The target is a PRC-barrel domain-containing protein from Ilumatobacter.

Target sequence: MTMSINEIPRNPSESYTGHEVIGSDGETVGKVTDVVYDDTTNQPTWLVVKPGFLRAEHYAPVEGSYTTEDGNIVLPFDKQWLKAAPVASGDHVMDSGLQRDLVHHYGRSVD

Starting minibinder sequence: PSIRELIRAIEKLERTDSRDDLRDYLEAAAEVDRRQIAAGNIAGGMSPELRRANDELARRLKRGEPISEKEIDRFLDFADDWLERVLRNQ

Predicted complex (target, then binder):
Amino acid sequence: MTMSINEIPRNPSESYTGHEVIGSDGETVGKVTDVVYDDTTNQPTWLVVKPGFLRAEHYAPVEGSYTTEDGNIVLPFDKQWLKAAPVASGDHVMDSGLQRDLVHHYGRSVD
Amino acid sequence: PSIRELIRAIEKLERTDSRDDLRDYLEAAAEVDRRQIAAGNIAGGMSPELRRANDELARRLKRGEPISEKEIDRFLDFADDWLERVLRNQ
Repeated sequence: MTMSINEIPRNPSESYTGHEVIGSDGETVGKVTDVVYDDTTNQPTWLVVKPGFLRAEHYAPVEGSYTTEDGNIVLPFDKQWLKAAPVASGDHVMDSGLQRDLVHHYGRSVD
Repeated sequence: PSIRELIRAIEKLERTDSRDDLRDYLEAAAEVDRRQIAAGNIAGGMSPELRRANDELARRLKRGEPISEKEIDRFLDFADDWLERVLRNQ
């Protein structure tokens, strides 16, 4: 990976945390409550998304998503696909087993 | 208490999306709604629209009609503001 001056992240979590998440079907999925980073590249890899007050948090991949002018984050799958993913723990810890399950669940467009 | 049952019911429903857990949630929610109204706490009661949706899902369950996970999800999103009001006022 080649880094240039313009590739150093400044505040990547501010691009995600607190923003609304929209599914591929155009429905609101929830809001981002946390961001998980790759330890090697220091890039955001997973979003923690909360659909509502008592609703469980779920992980969504950053890959394949995009941000609208209004700051909304659009996912390449619908809310039901996200809800089928493993539920996030309260401390949002991403161990290797959980990451493997998530990569398998989303079918990996990454690798 | 009825609110504790409501909390437990929605937590189970979130994990399972099962017909039994949906029924348990709908019954617990209706009980909390009724108690809020009986206590004179209008702000803690369901909106008329949410109450009708709650009743309609309960009737569909009794008839054995299919209720999809997507419908359950949208219904819980619709109920979210009411759930927050009830639980924060405790």

None of these binders has been made or tested, so every structure and every effect on binding is a prediction.

Predicted binding of the starting design, given E14R/D77T, drops. Glu14 on the binder's first helix and Asp77 on its fourth both form salt bridges with the target's Arg55, and Asp77 also pairs with Lys79. The mutant has no reliable placement on the target, plausibly because it gives up two negative charges and brings a positive one to a basic patch.

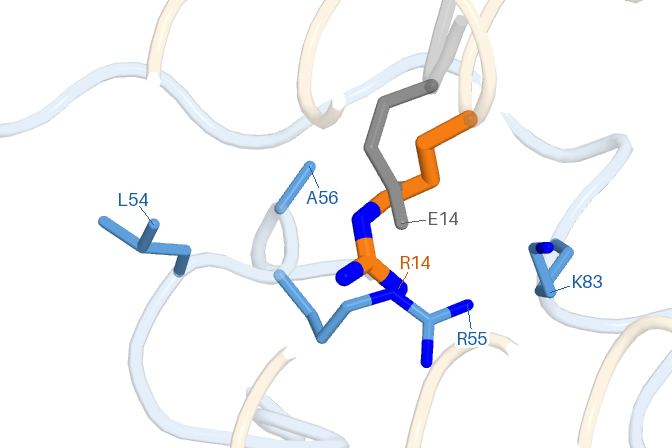
E14R overlaid on the earlier pose, with the old side chain gray, the new one orange, and target Leu54, Arg55, Ala56 and Lys83 blue. Dashes in these pictures mark polar contacts in a single prediction; some don't hold up in repeat predictions, and the text doesn't count them.

What D80T/R88P is expected to produce is weaker binding. The binder's Asp80 rests against target Gly52 and Phe53 and hydrogen-bonds to the Phe53 backbone, while Arg88 lies against that same residue. Again the complex is uncertain. Threonine may miss the hydrogen bond, or proline may disturb the end of helix 4.

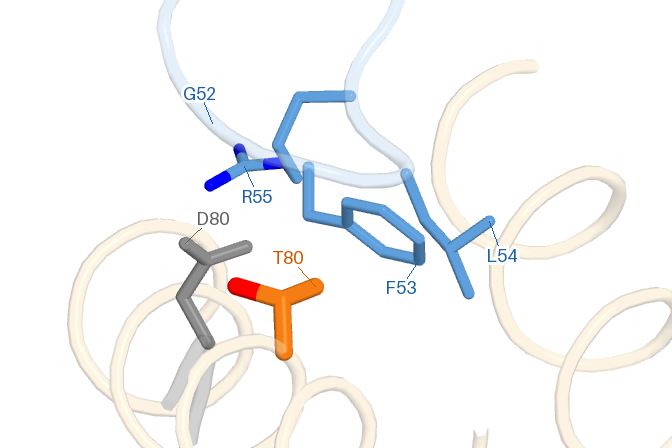
D80T overlaid on the earlier pose, beside target residues Gly52 through Arg55.

The E14D variant shows better predicted binding and becomes the current lead. Aspartate keeps the pairing with target Arg55, adds a salt bridge and a backbone hydrogen bond to Lys83, and hydrogen-bonds to the Ala56 backbone. The binder's Asp17 now reaches Lys83 too, and Ile7 and Asp80 engage Leu54, although Leu87 and Arg88 each lose a contact. The shorter acid may let helix 1 sit more snugly.

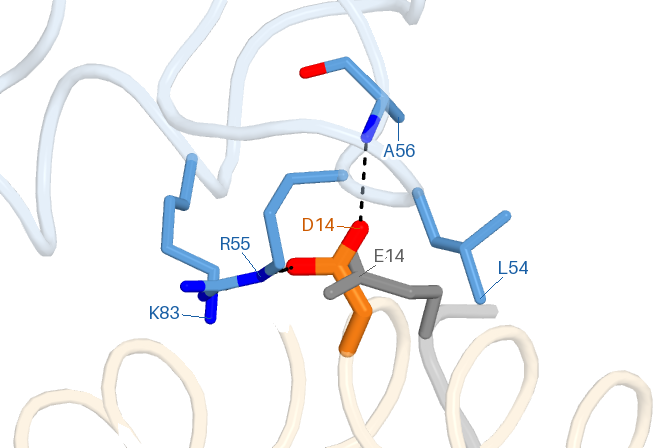
E14D with target Leu54, Arg55, Ala56 and Lys83.

My expectation is that K12R leaves binding about unchanged. Neither lysine nor arginine at this helix 1 position holds on to the target. A salt bridge appears elsewhere, from binder Lys70 to target Glu27, without evident benefit, and we keep the current lead.

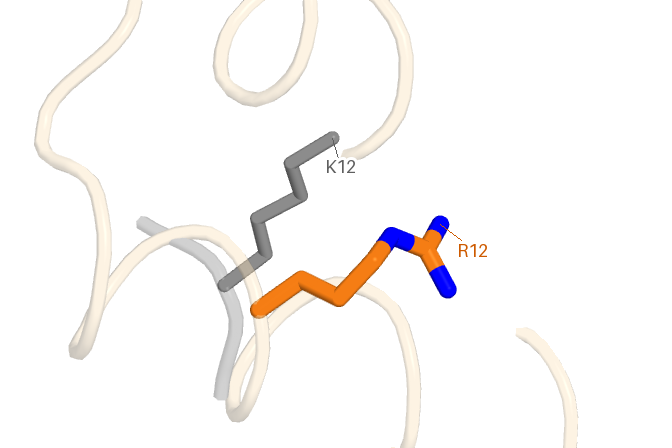
K12R, with no target residue near enough to draw.

Modelled binding, given E69Q/L76N, drops sharply. On helix 4, Glu69 only grazes the target's Gln80, but Leu76 lies against Arg55. The mutant has no dependable pose. I suspect the loss of a nonpolar surface beside that arginine, though the two mutations aren't separated.

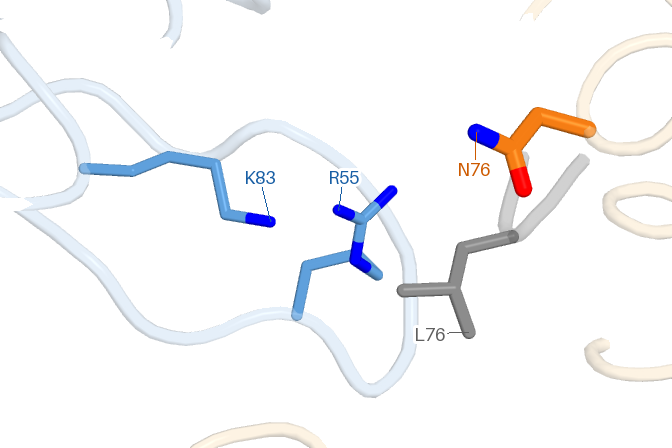
L76N overlaid on the earlier pose, near target Arg55 and Lys83.

What D17W produces in the model is weaker binding. In the loop after helix 1, the binder's Asp17 forms a salt bridge with target Lys83, whereas tryptophan can only lean against it. Binder Lys70 also loses its bridge to target Asp25. Bulk seems a poor substitute for charge here.

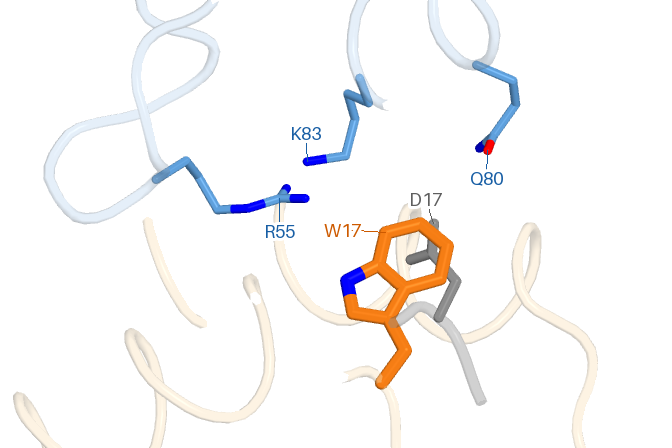
D17W with target Arg55, Gln80 and Lys83.

The E11Q/K70R variant shows essentially unchanged predicted binding. Binder position 11 just brushes target Leu54 either way. Arg70 extends the lysine's pairing with target Asp25 to Glu27 and Asp78, but binder Arg74 loses Glu27, and binder Asp73 ends up close to that like charge. These effects may cancel, and neither mutation is kept.

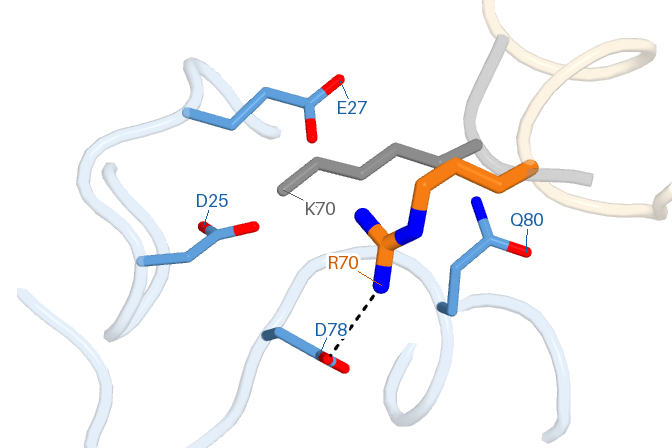
K70R with target Asp25, Glu27, Asp78 and Gln80.

I expect that E11D/D77H weakens binding. Asp11 gives up a marginal touch on target Leu54, and His77 makes no lasting contact where aspartate bridged Arg55 and Lys79. The binder's Ile7 and Asp80 also lose contacts, while Leu83 and Leu87 gain some. The missing salt bridges are the likelier cause, since histidine cannot supply a negative charge.

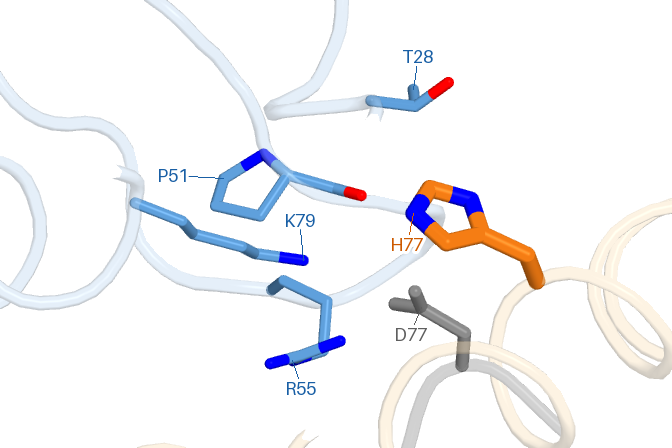
D77H with target Thr28, Pro51, Arg55 and Lys79.

Computed binding, given D14R/D73Q, falls steeply, and the binder finds no convincing position. Its Asp14 pairs with target Arg55 and Lys83, and its Asp73 with both of those and Lys79. Arginine at 14 probably faces repulsion, as it may have in the first mutant, but we cannot tell from this pair what Gln73 does.

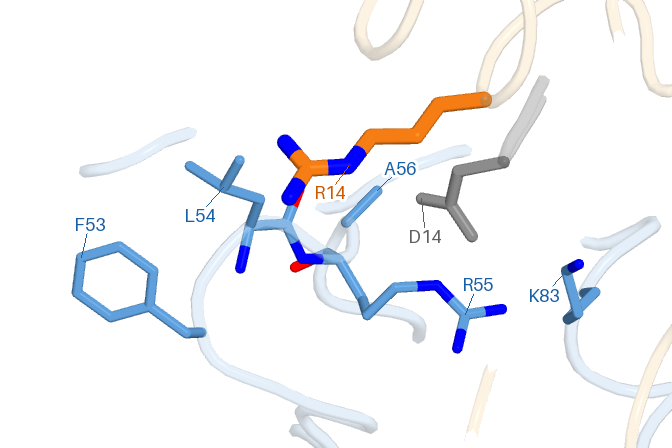
D14R overlaid on the earlier pose, near target Phe53, Leu54, Arg55, Ala56 and Lys83.

What E69P/L87Y is predicted to produce is tighter binding, and both mutations join the current lead. Pro69, at the start of helix 4, grazes target Gln80 just as glutamate did. Tyr87 covers both Phe53 and Leu54 of the target, where leucine reached only Phe53, though the binder's Asp80 and Leu83 give up some contacts with that loop. An aromatic ring may suit this hydrophobic pair, and proline may steady the helix's first turn; either could account for the gain.

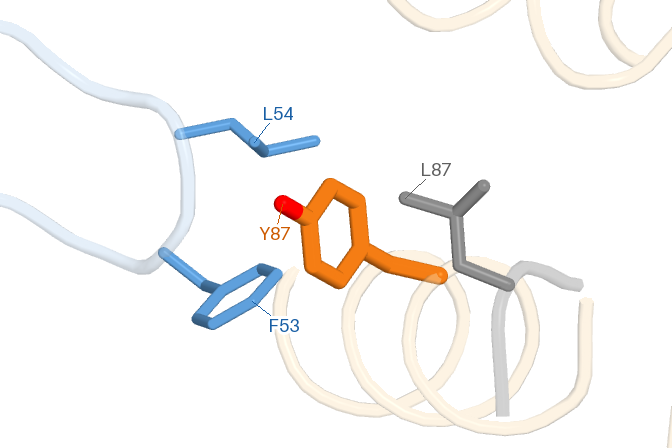
L87Y with target Phe53 and Leu54.

The N54H variant shows about the same modelled binding. This binder position is on helix 3, away from the interface, and neither side chain makes a persistent contact with the target. The current lead stands.

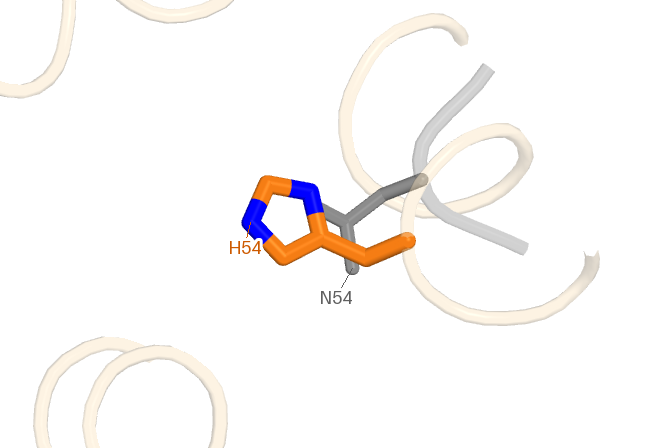
N54H, with no target residue within drawing range.

My prediction is that I10L/R88L leaves binding roughly where it is. Leu10 sits against target Leu54 as isoleucine did, and Leu88 loses only a faint touch on Phe53. The binder's Asp80 and Leu83 regain their contacts while Tyr87 lets go of Leu54. It looks like an even trade, and it isn't carried forward.

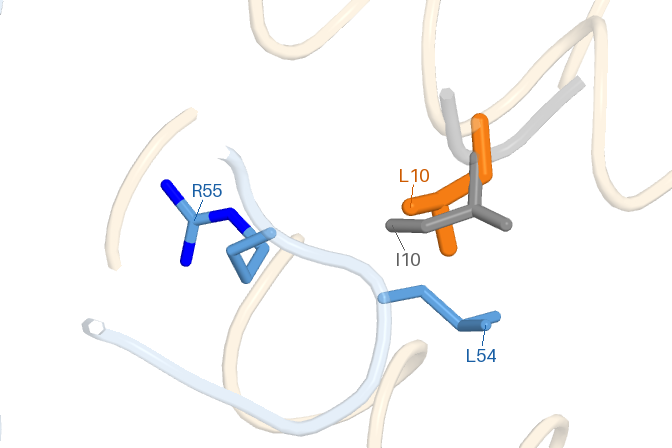
I10L with target Leu54 and Arg55.

Predicted binding, given D14Y/D80L, drops a long way. This removes the binder's Asp14, with its bonds to target Arg55, Lys83 and Ala56, along with Asp80 and its hydrogen bond to the Phe53 backbone. No trustworthy complex emerges, presumably because these larger, uncharged side chains cannot replace that polar network.

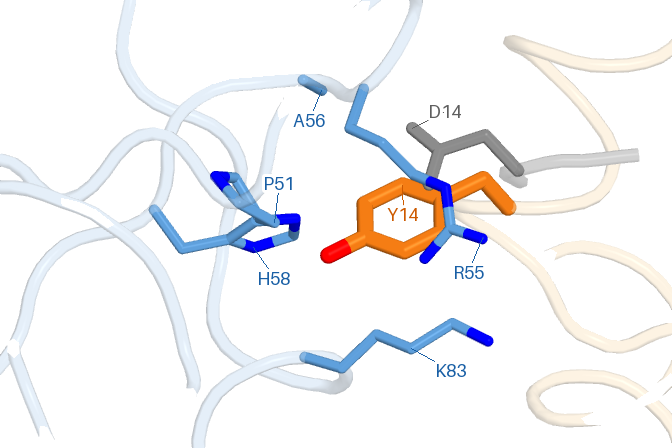
D14Y with target Pro51, Arg55, Ala56, His58 and Lys83.

What K70E/D80I is expected to produce is weaker binding. Lys70 pairs with target Asp25 and lies along Glu27, whereas Glu70 abandons those acids for Gln80. Ile80 touches target Phe53 and Arg55, but its side chain cannot hydrogen-bond to the backbone. The binder's Ile10 and Tyr87 also come off Leu54, and new packing by Glu11 and Asp73 apparently doesn't compensate.

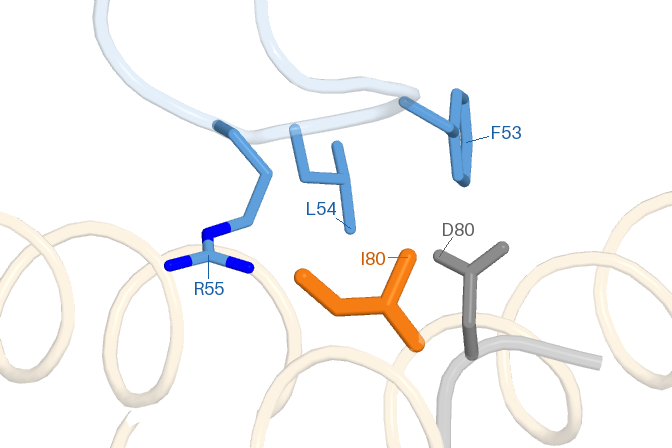
D80I with target Phe53, Leu54 and Arg55, the old binder overlaid on the new pose.

The D14E variant shows poorer computed binding. Glutamate makes the same contacts with target Arg55, Lys83 and Ala56, so charge doesn't explain it. The losses are elsewhere: binder Asp17 parts from Lys83, and Tyr87 from Leu54. As with the opposite swap earlier, this suggests that side-chain length at 14 influences how the rest of the binder sits.

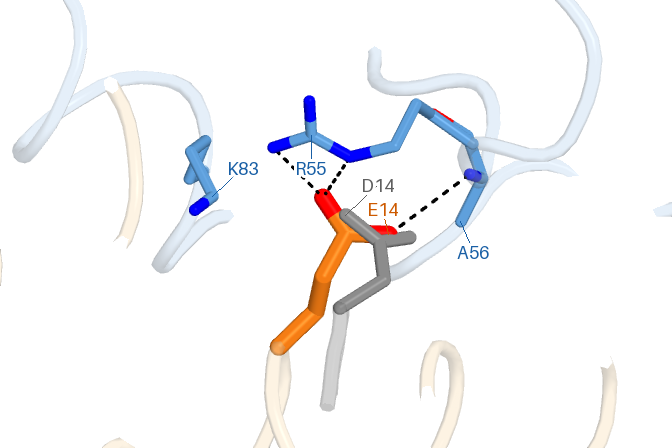
D14E with target Arg55, Ala56 and Lys83.

I expect that D73Q/E84Y strengthens binding, and this mutant takes over as the current lead. Gln73 replaces salt bridges to target Arg55, Lys79 and Lys83 with hydrogen bonds to the first two and packing against both lysines. Tyr84 lies against target Phe53, as glutamate did, and may be a better partner for that ring. The binder also loses Asp14's salt bridge to Lys83 and Tyr87's contact with Leu54, so the contacts don't clearly explain the gain. Still, Gln73 is evidently acceptable, which points toward Arg14 as the trouble in D14R/D73Q.

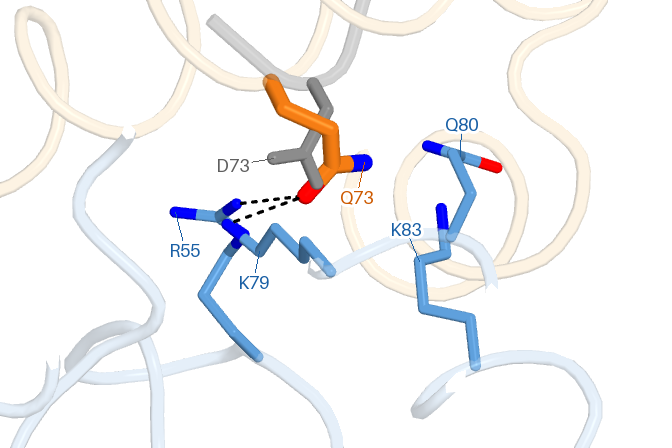
D73Q with target Arg55, Lys79, Gln80 and Lys83.

Modelled binding, given D14E/Q73D, drops markedly. Glu14 keeps its hold on target Arg55 and Ala56 but loses the backbone hydrogen bond to Lys83, and binder Lys70 slips off target Glu27. Asp73 restores its salt bridges to the basic patch, so more charge pairs do not guarantee a better design. Glu14 was already unfavorable alone, but these small shifts don't explain so large a fall.

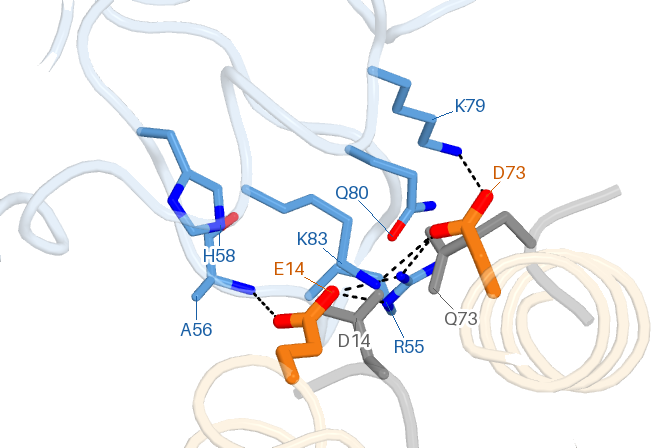
Q73D and D14E with target Arg55, Ala56, His58, Lys79, Gln80 and Lys83.

What D17Q/K70R produces in the prediction is much weaker binding. Gln17 loses the salt bridge to target Lys83. Arg70 leaves Asp25 and Glu27 and merely skims Gln80, and binder Gln73 loses its hydrogen bond to target Lys79. Since Arg70 was tolerated earlier and D17W was unfavorable alone, I suspect the missing charge at 17, though Arg70 sits differently this time and may contribute.

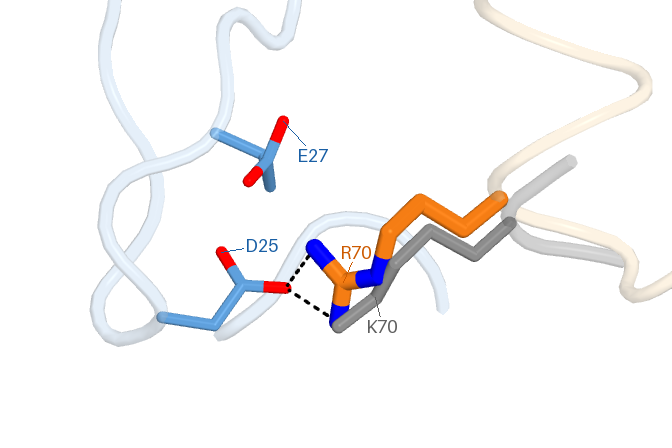
K70R with target Asp25 and Glu27.

The D14S/L83N variant shows far poorer predicted binding and no credible pose. Serine cannot form Asp14's salt bridge with target Arg55, which is the likelier problem. The binder's Leu83 hardly meets target Phe53, although putting asparagine there could also unsettle helix 4.

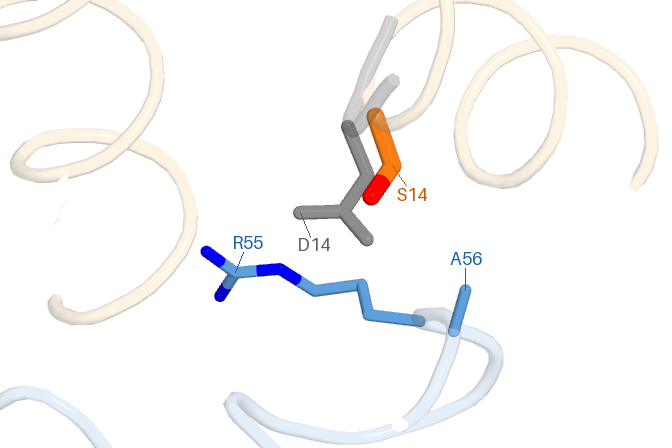
D14S with target Arg55 and Ala56.

The best design is therefore the lead carrying E14D/E69P/D73Q/E84Y/L87Y. Its predicted binding is far better than the starting design's, and its interface is modelled with confidence.

Final sequence: PSIRELIRAIEKLDRTDSRDDLRDYLEAAAEVDRRQIAAGNIAGGMSPELRRANDELARRLKRGEPISPKEIQRFLDFADDWLYRVYRNQ

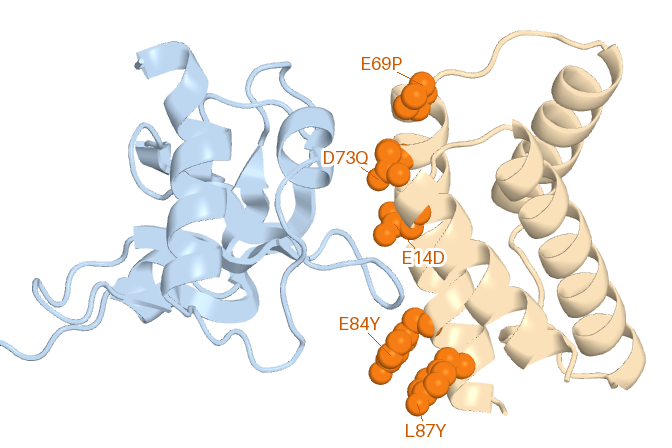
The final complex, with the target pale blue, the binder pale orange, and side chains that differ from the start as orange spheres.

So what does this target want? The predictions favor a binder that uses helices 1 and 4 to surround the target's Arg55 and its neighboring lysines. That means aspartate at binder position 14, where even glutamate does less well, Asp77 between Arg55 and Lys79, and Asp17 facing Lys83. Leu76 provides a nonpolar surface for Arg55, and a neutral glutamine serves at 73.

For the target's hydrophobic loop, they favor aliphatic side chains at binder positions 7 and 10 against Leu54, tyrosines at 84 and 87 against Phe53, and Asp80 to hydrogen-bond to the backbone. The tyrosines, Pro69 and Gln73 arrived in pairs, so their individual worth is unresolved. The target's Asp25 and Glu27 are met by positive charges at binder positions 70 and 74.

The predictions argue against replacing the aspartates at 14, 17, 77 or 80, putting an acid at 70, or making 76 polar, although the evidence at the last four positions comes only from double mutants. The mutations tried away from the interface, at 12 and 54, offer no predicted benefit.